The surface our binder covers has two parts. One is a helical stretch near the target's N terminus, where arginines and lysines mingle with a tryptophan and several aliphatic side chains. The other is a neighbouring patch of strands and loops. The target is the UPF0102 protein BGO76_02070 from an unclassified Caedibacter, and the binder is a 93-residue minibinder that meets it mainly through its first two helices.

Target sequence: MQAERKGRWAERISRILLRLKGYQILATRYKTPVGEIDIIAKRRKILAIIEVKARSTQSLALESLGFSQQQRIQRAATWFLSKNPKLASLQVRFDIILVLPLRWNHLQNMWFIQNGD

Starting binder: MEEDEEDRFIRLSAKNLVREFMEILEGTENPRKFFRLFLDVIEEYSFDVNSEIGKKLRKKFKAEFEPKIDGLSKEEKKKFIRENIEEFLRILD

Modelled complex:
């Protein structure tokens, strides 16, 4: 419950900062039978599938990123595109936003390019 | 320390986010949209922090939106916005 405030804050400010940087927010907390995506946004030819991590340090945030979570996010992205075929021409990019006490880091292109099981 | 860990996380990350706003401010082509996004930060911060600081922020910045920047030139808008960001940072210190 207390940790939920930090997560809600991180997701909300990430959407604001993305809008400041020119992204159009397409969906938030996008739920599917196969997984959930924190933020789906686009800018120019990029469709960004974004996971938000709110942690005290960068190492803790990166440690929380697991293969099974990556797979669920990839499946949810495929589901989203099946429901939005006009977006299929965009370049899909899987990103992480790290919200730390002293910085905000948008780590672009963190997986999917390496999708060789 | 009297501030709980989540309030501290929220306060520190808000300060850093607003410093990002300051860095972008001088180059923005749309000061009105910029300021609206900054006020959204204040509103979100005030909602998640139920303290005397949060109440002060809500009161101070809630009524400052749009009417005060109408009629200002682009550079006057940026100056006004810079002053508000600096005040927000001071309140969080």
């Amino acid at each position: 419950m207390q940790a939920e405030r930090k997560g809600r804050w991180a997701e909300r400010i990430s959407r604001i900062l993305l809008r400041l940087k020119g992204y159009q927010i397409l969906a938030t907390r996008y739920k599917t039978p196969v997984g959930e995506i924190d933020i789906i946004a686009k800018r120019r030819k990029i469709l960004a599938i974004i996971e938000v991590k709110a942690r005290s340090t960068q190492s803790l945030a990166l440690e929380s990123l697991g293969f099974s979570q990556q797979q669920r996010i990839q499946r949810a992205a495929t589901w989203f595109l099946s429901k939005n075929p006009k977006l299929a021409s965009l370049q899909v990019r899987f990103d992480i936003i790290l919200v730390l006490p002293l910085r905000w880091n948008h780590l672009q292109n963190m997986w999917f390019i390496q999708n060789g099981d | 320390m009297e501030e709980d860990e989540e309030d501290r996380f929220i306060r520190l990350s808000a300060k850093n986010l607003v410093r990002e706003f300051m860095e972008i401010l001088e180059g923005t082509e749309n000061p009105r949209k910029f300021f609206r996004l900054f006020l959204d930060v204040i509103e979100e911060y005030s909602f998640d922090v139920n303290s005397e600081i949060g109440k002060k922020l809500r009161k101070k910045f809630k009524a400052e939106f749009e009417p005060k920047i109408d009629g200002l030139s682009k550079e006057e808008k940026k100056k006004f916005i810079r002053e508000n960001i600096e005040e927000f940072l001071r309140i969080l210190d």

Every structure and binding outcome here comes from computation, and none has been measured. Each trial makes its substitutions in the binder, starting from the running best, and is judged against that design.

## Trial 1

With Leu37→Met and Glu44→Leu introduced in the second helix, predicted affinity holds steady. Methionine keeps contact with the target's Arg19 and Leu20 but lets go of Ile16. Leucine still lies against the target's Trp9 and Arg12, without glutamate's salt bridge to the arginine. That bridge looks dispensable, at least in this pairing. We keep the starting design.

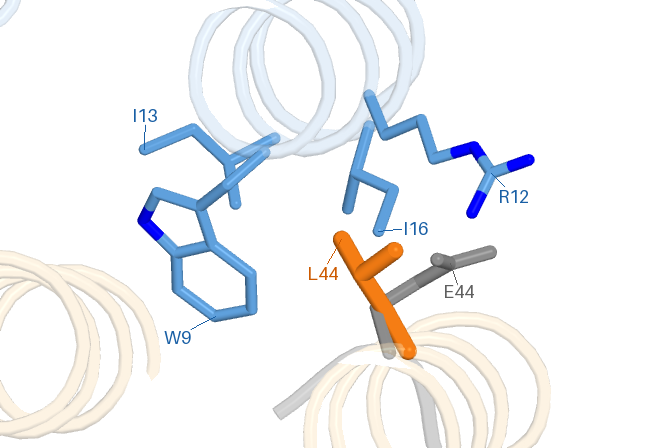
Glu44→Leu beside the target's Trp9, Arg12, Ile13 and Ile16, with the old side chain gray, the new one orange and target residues blue. Only one of the repeated predictions is pictured each time, with dashes for its possible hydrogen bonds; only those that persist from model to model count as bonds in the text.

## Trial 2

After Arg32→Lys, the binder is expected to match the running best. This second-helix position stays positively charged, and neither side chain makes lasting contact with the target, so we leave it as it was.

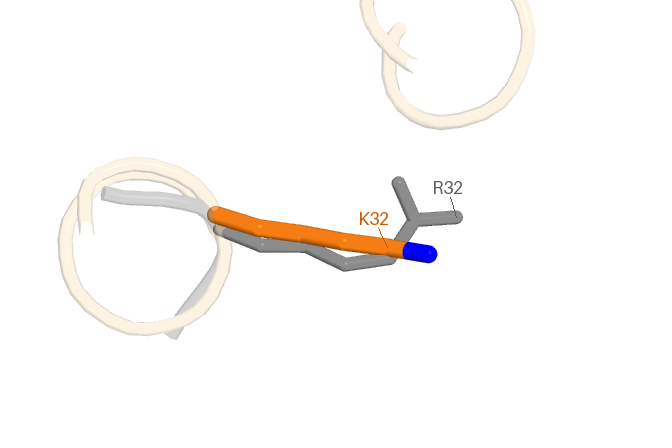
Arg32→Lys, with no target residue near enough to draw.

## Trial 3

Glu6→Gln with Glu44→Arg is predicted to reduce affinity. In the first helix, glutamine still hydrogen-bonds to the target's backbone but loses glutamate's packing against Gln2, Arg5 and Lys6. Arginine puts a positive charge beside the target's Arg12, where there was a salt bridge, and the binder's Asp40 loses its bridge to the target's Arg19. Repulsion is a plausible cause, though either substitution could contribute.

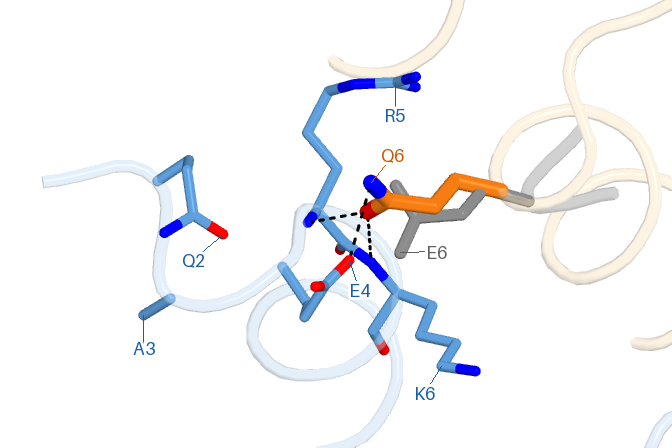
Glu6→Gln among the target's Gln2, Ala3, Glu4, Arg5 and Lys6.

## Trial 4

For Phe9→Ser, the computed verdict is strongly destabilizing for binding. From the first helix, the phenylalanine reaches both parts of the target's surface, touching Lys6 and Trp9 on one side and Ala54, Arg55, Val99, Leu100 and Pro101 on the other. With serine, the complex can no longer be modelled reliably. A small polar group presumably leaves this largely nonpolar pocket empty.

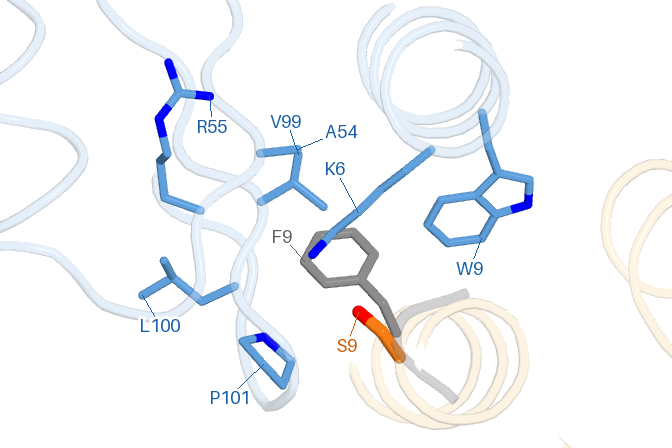
Phe9→Ser amid the target's Lys6, Trp9, Ala54, Arg55 and Val99 to Pro101.

## Trial 5

With Asn16→Glu and Glu44→Asp, predicted affinity falls. Glutamate, in the first helix, keeps asparagine's contacts with the target's Leu102 and Arg103 and adds Trp104. The shorter aspartate preserves both the contact with the target's Trp9 and the salt bridge to Arg12. The contacts don't explain this loss, and we discard the pair.

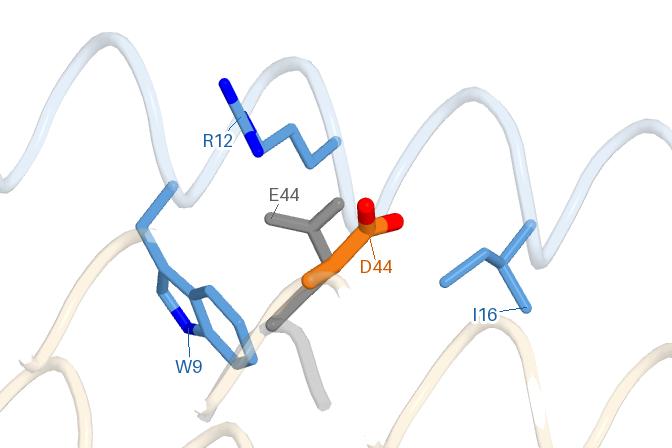
Glu44→Asp beside the target's Trp9, Arg12 and Ile16.

## Trial 6

After Asp48→Met, the model shows a gain in affinity over the running best. This second-helix residue keeps its backbone hydrogen bond to the target's Arg5, but trades a salt bridge with Arg12 for packing against Arg8 and Trp9. Methionine is flexible and nonpolar, well suited to an indole ring and the hydrocarbon stem of an arginine. Covering them is probably worth more than an ion pair competing with water. We carry Met48 forward.

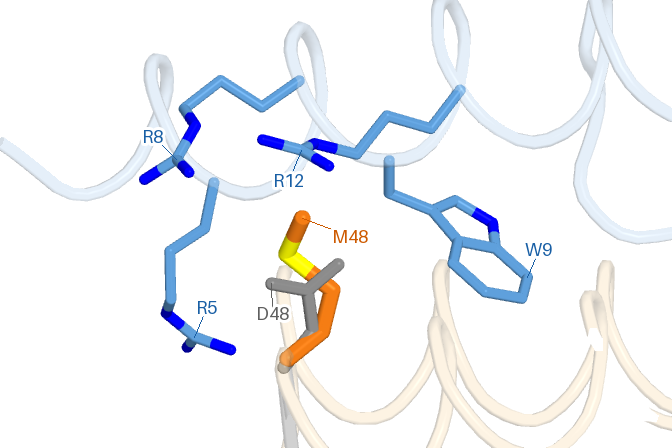
Asp48→Met near the target's Arg5, Arg8, Trp9 and Arg12.

## Trial 7

Lys33→Ala with Tyr45→Phe, both in the second helix, comes out as affinity-reducing in the prediction. Alanine gives up lysine's glancing contact with the target's Arg19. Phenylalanine lacks tyrosine's hydroxyl but still rests on the target's Trp9, while the binder's Phe9 slips away from the target's Arg55. These small shifts don't tell us which substitution is responsible.

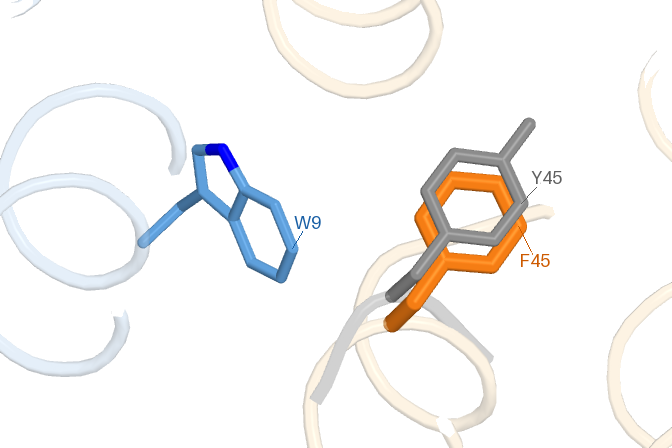
Tyr45→Phe next to the target's Trp9.

## Trial 8

The computed verdict on Phe9→His is destabilizing for binding. Histidine keeps contact with the target's Lys6, Val99, Leu100 and Pro101 and forms hydrogen bonds to the backbone of Arg55 and Val99, but loses the packing against Ala54 and Arg55. Together with the larger loss for serine, this suggests that the pocket values nonpolar bulk above hydrogen bonding. Phe9 stays.

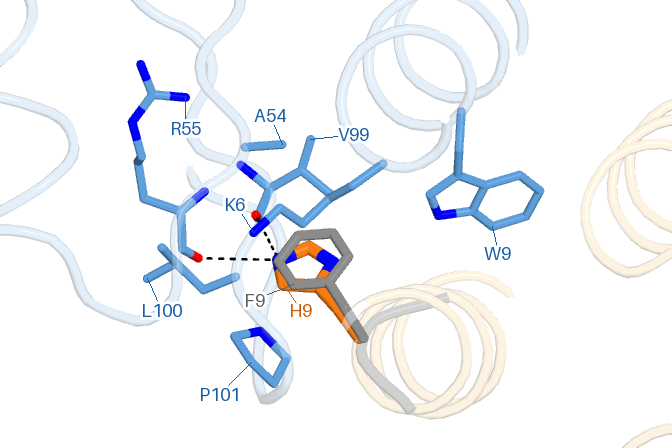
Phe9→His amid the target's Lys6, Trp9, Ala54, Arg55 and Val99 to Pro101.

## Trial 9

With Ile24→Tyr and Lys33→Tyr, predicted affinity rises. Late in the first helix, Tyr24 retains isoleucine's contact with the target's Leu20 and extends to Lys21, adding both packing and a hydrogen bond. Tyr33 only grazes the target's Arg19, as lysine did, but removes a positive charge near it. The binder's Phe21 also picks up the target's Ile16. We cannot divide the credit, and both tyrosines join the running best.

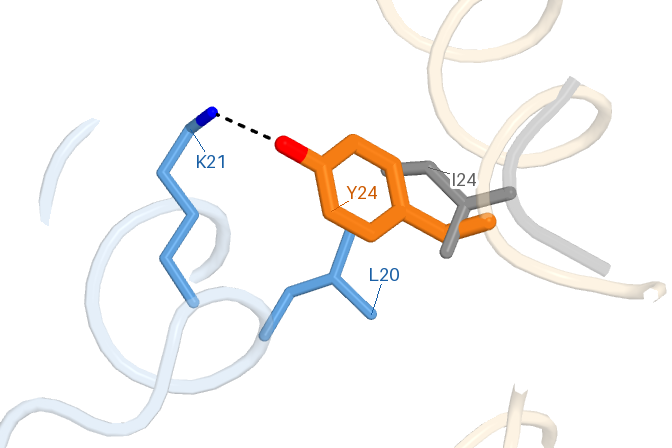
Ile24→Tyr beside the target's Leu20 and Lys21.

## Trial 10

After Glu6→Asn and Phe9→Val, we expect a large loss in affinity. Asparagine engages only the target's Gln2, giving up interactions that include a salt bridge to Arg5. Valine touches Lys6 but none of the target's strand and loop residues. An underfilled pocket would agree with the serine result, although the change at position 6 may add to the damage.

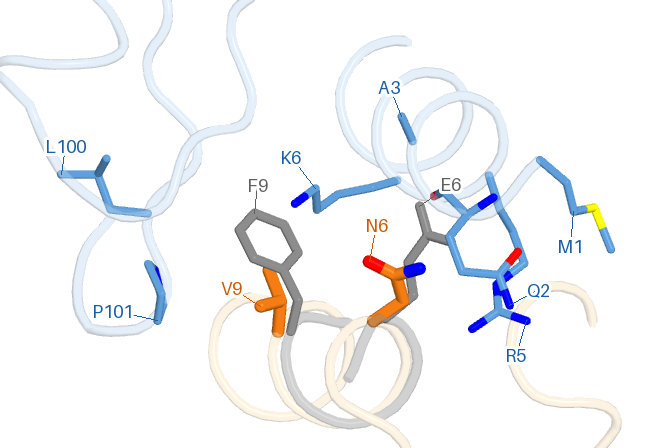
Glu6→Asn and Phe9→Val near the target's Gln2, Arg5, Lys6, Leu100 and Pro101.

## Trial 11

Asn16→Pro with Asp40→Glu is predicted to enhance affinity. Proline gives up asparagine's hydrogen bonds to the target's backbone and nestles against Leu102 and Arg103, while the binder's Leu12 gains a backbone-to-backbone hydrogen bond with that same Leu102. Proline often bends a helix, so a local adjustment may help the fit. In the second helix, the longer glutamate keeps contact with the target's Ile16 and makes a salt bridge to Arg19, which aspartate lacks in the running best. Either could account for the gain, and both go forward.

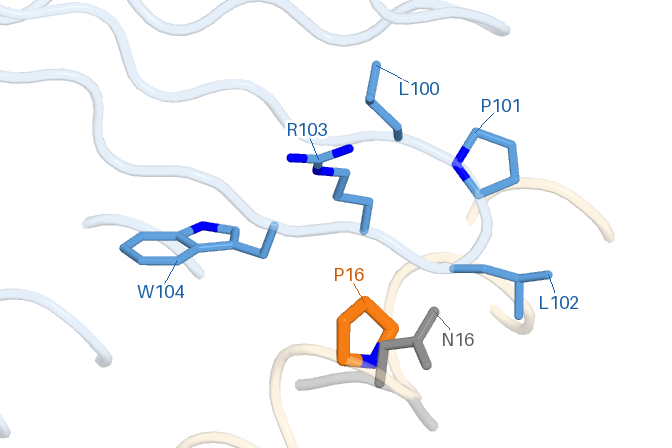
Asn16→Pro against the target's Leu100 to Trp104.

## Trial 12

For Val49→Gln with Lys77→Gln, the computed verdict is neutral. Position 49, in the second helix, merely brushes the target's Arg5 with either side chain. Position 77, in the fourth, has no persistent target contact. Neither substitution is kept.

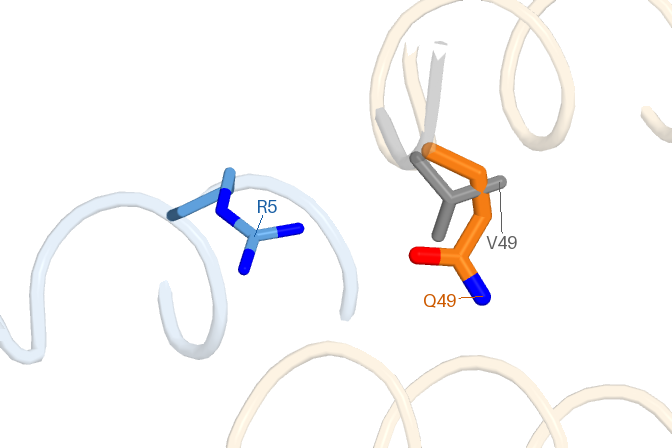
Val49→Gln near the target's Arg5.

## Trial 13

With Pro16→Leu and Leu37→Val, predicted affinity falls sharply. Leu16 adds contact with the target's Trp104, but the backbone hydrogen bond between the binder's Leu12 and the target's Leu102 disappears. The shorter Val37 loses the target's Leu20 and hardly reaches Ile16 and Arg19. Both a shifted backbone and a gap in the nonpolar packing could be at work.

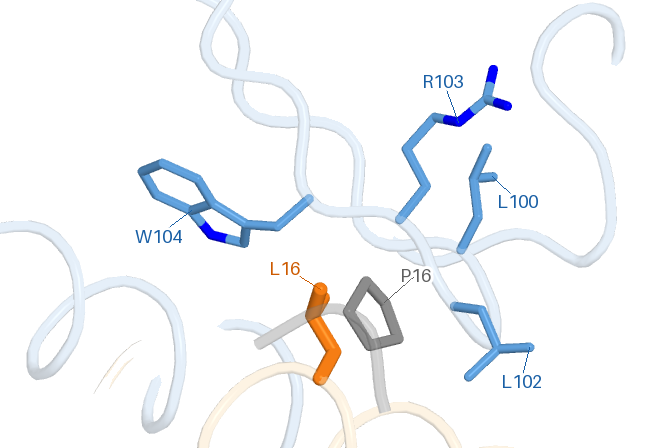
Pro16→Leu beside the target's Leu100, Leu102, Arg103 and Trp104.

## Trial 14

After Val49→Gln and Ala63→Gly, the model shows parity with the running best. This time glutamine loses even valine's faint contact with the target's Arg5, and position 63, in the third helix, stays clear of the interface. Again, position 49 appears to matter little.

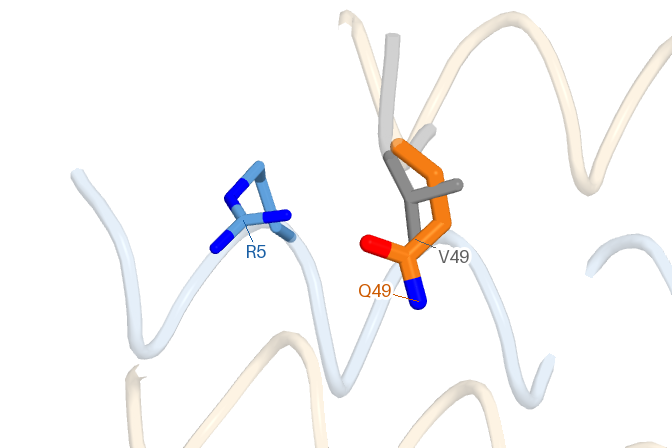
Val49→Gln alongside the target's Arg5.

## Trial 15

Leu17→Phe is predicted to be affinity-neutral. The larger ring, on the first helix, keeps contact with the target's Ile13 and also reaches its Leu17 and Trp104. There is evidently room for it in the model, but touching more residues brings no clear benefit, so leucine stays.

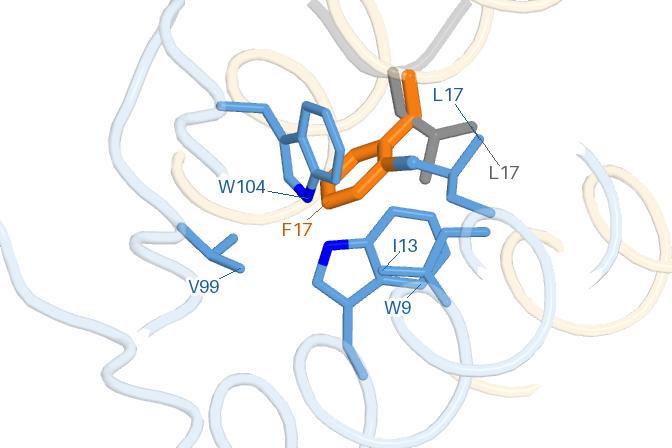
Leu17→Phe among the target's Trp9, Ile13, Leu17, Val99 and Trp104.

## Trial 16

The computed verdict on Lys15→Leu with Tyr24→Val is neutral. Position 15, in the first helix, only skims the target's Leu102 either way. Valine retains the target's Leu20 but loses all of tyrosine's contact with Lys21. Unless the leucine compensates, that contact contributes little, which cautions us against crediting Tyr24 alone for trial 9. Neither change is adopted.

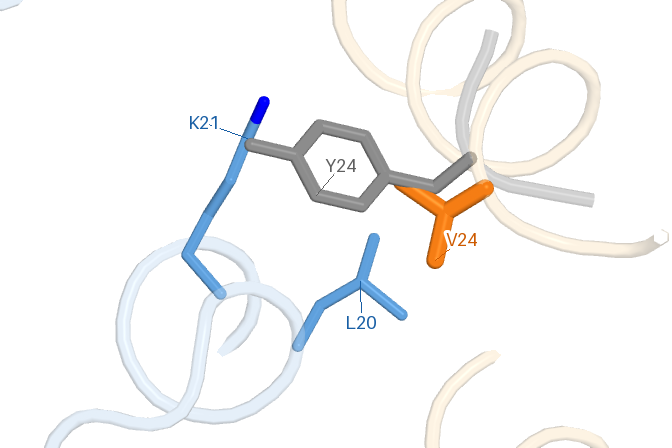
Tyr24→Val beside the target's Leu20 and Lys21.

## Trial 17

With Val41→Leu, predicted affinity is essentially unchanged. This second-helix side chain moves its contact from the target's Ile16 to Trp9 and Ile13, while the binder's Glu6 and Ile10 each lose an interaction with the target's Arg5. It looks like an even exchange of packing, and we keep valine.

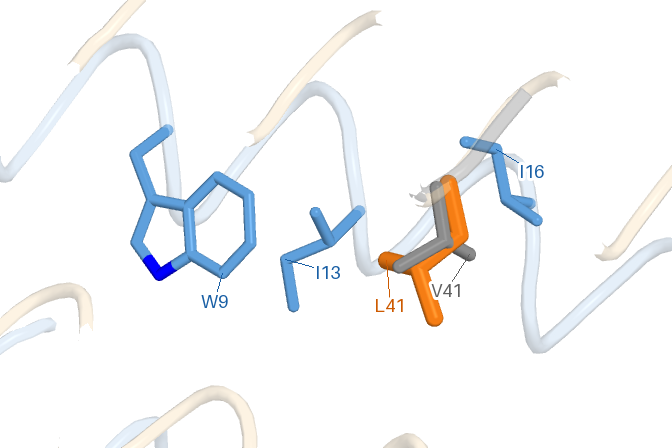
Val41→Leu near the target's Trp9, Ile13 and Ile16.

## Trial 18

After Glu23→Lys, expected affinity is level with the running best. Neither side chain at this first-helix position holds on to the target. Nearby, the binder's Glu20 and Tyr24 lose their salt bridge and hydrogen bond to the target's Lys21, another sign that these polar links are optional. Glu23 stays.

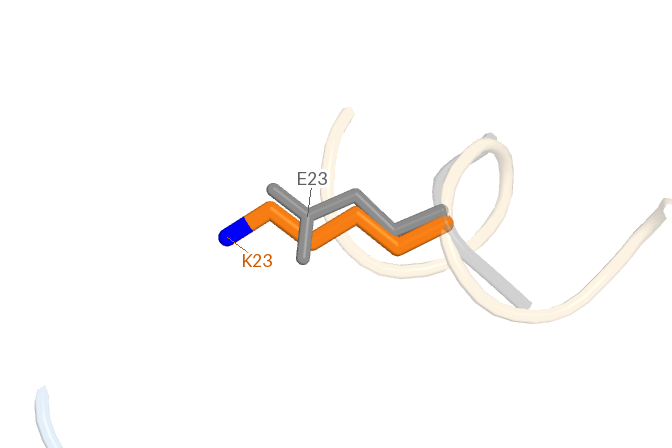
Glu23→Lys, with no target residue close enough to appear.

## Trial 19

Glu20→Arg with Tyr33→Asn is predicted to reduce affinity greatly. In the first helix, arginine gains a hydrogen bond to the backbone of the target's Trp104, but loses contact with its Leu17 and the bridge to Lys21, and brings positive charge near Arg103. Asparagine loses tyrosine's light touch on the target's Arg19, which now has the binder's Arg36 close by. Since losing the bridge is tolerated in trial 18, repulsion or lost packing seems the likelier cause, though we cannot separate the substitutions.

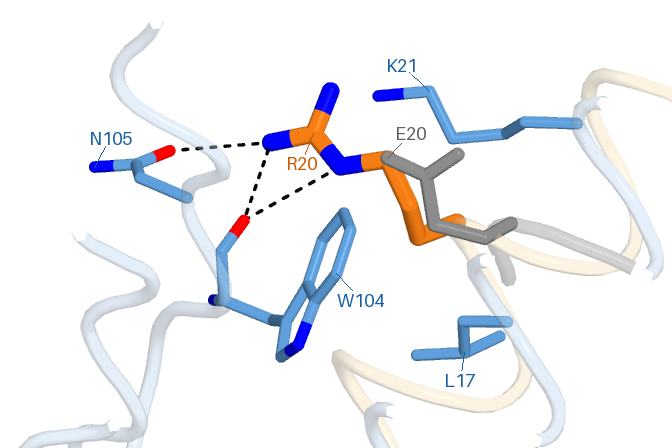
Glu20→Arg near the target's Leu17, Lys21, Trp104 and Asn105.

## What this target wants

The best design overall comes from trial 11 and carries Asn16→Pro, Ile24→Tyr, Lys33→Tyr, Asp40→Glu and Asp48→Met. Its interface is modelled with confidence, and its predicted binding is far better than that of the starting design.

Final binder: MEEDEEDRFIRLSAKPLVREFMEYLEGTENPRYFFRLFLEVIEEYSFMVNSEIGKKLRKKFKAEFEPKIDGLSKEEKKKFIRENIEEFLRILD

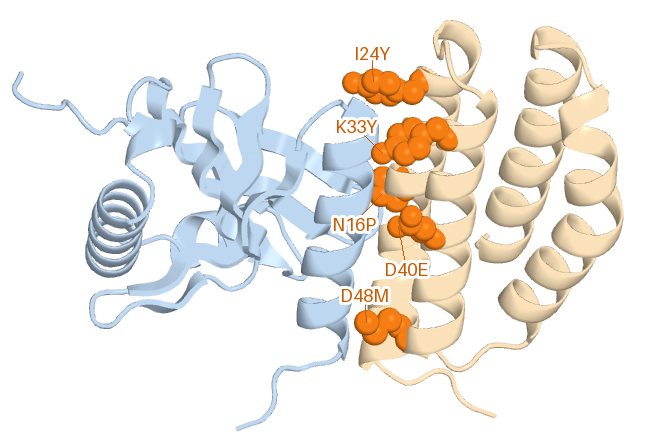
The whole final complex, with the target pale blue, the binder pale orange and side chains that differ from the start as orange spheres.

The predictions favor a large nonpolar ring at binder position 9, where phenylalanine spans the target's helical stretch and its strands and loops. They favor methionine over aspartate at position 48, against the target's Arg8 and Trp9, the only gain traced to a single substitution.

Along the target's Ile13, Ile16, Leu17 and Leu20, the models favor nonpolar cover from binder positions 17, 21, 24, 34, 37 and 41. Positions 17, 24 and 41 accept some variation in size, while position 37 seems to need the reach of leucine or methionine. The binder's Pro16 and Glu40 are favored as a pair, as are Tyr24 and Tyr33.

Around this core, the preferred design sets acidic residues at positions 6, 20, 40 and 44 opposite the target's arginines and lysines, though not every salt bridge appears necessary. The predictions argue against small or polar side chains at position 9 and, less directly, against arginine at positions 20 and 44, where it faces the target's own positive charges.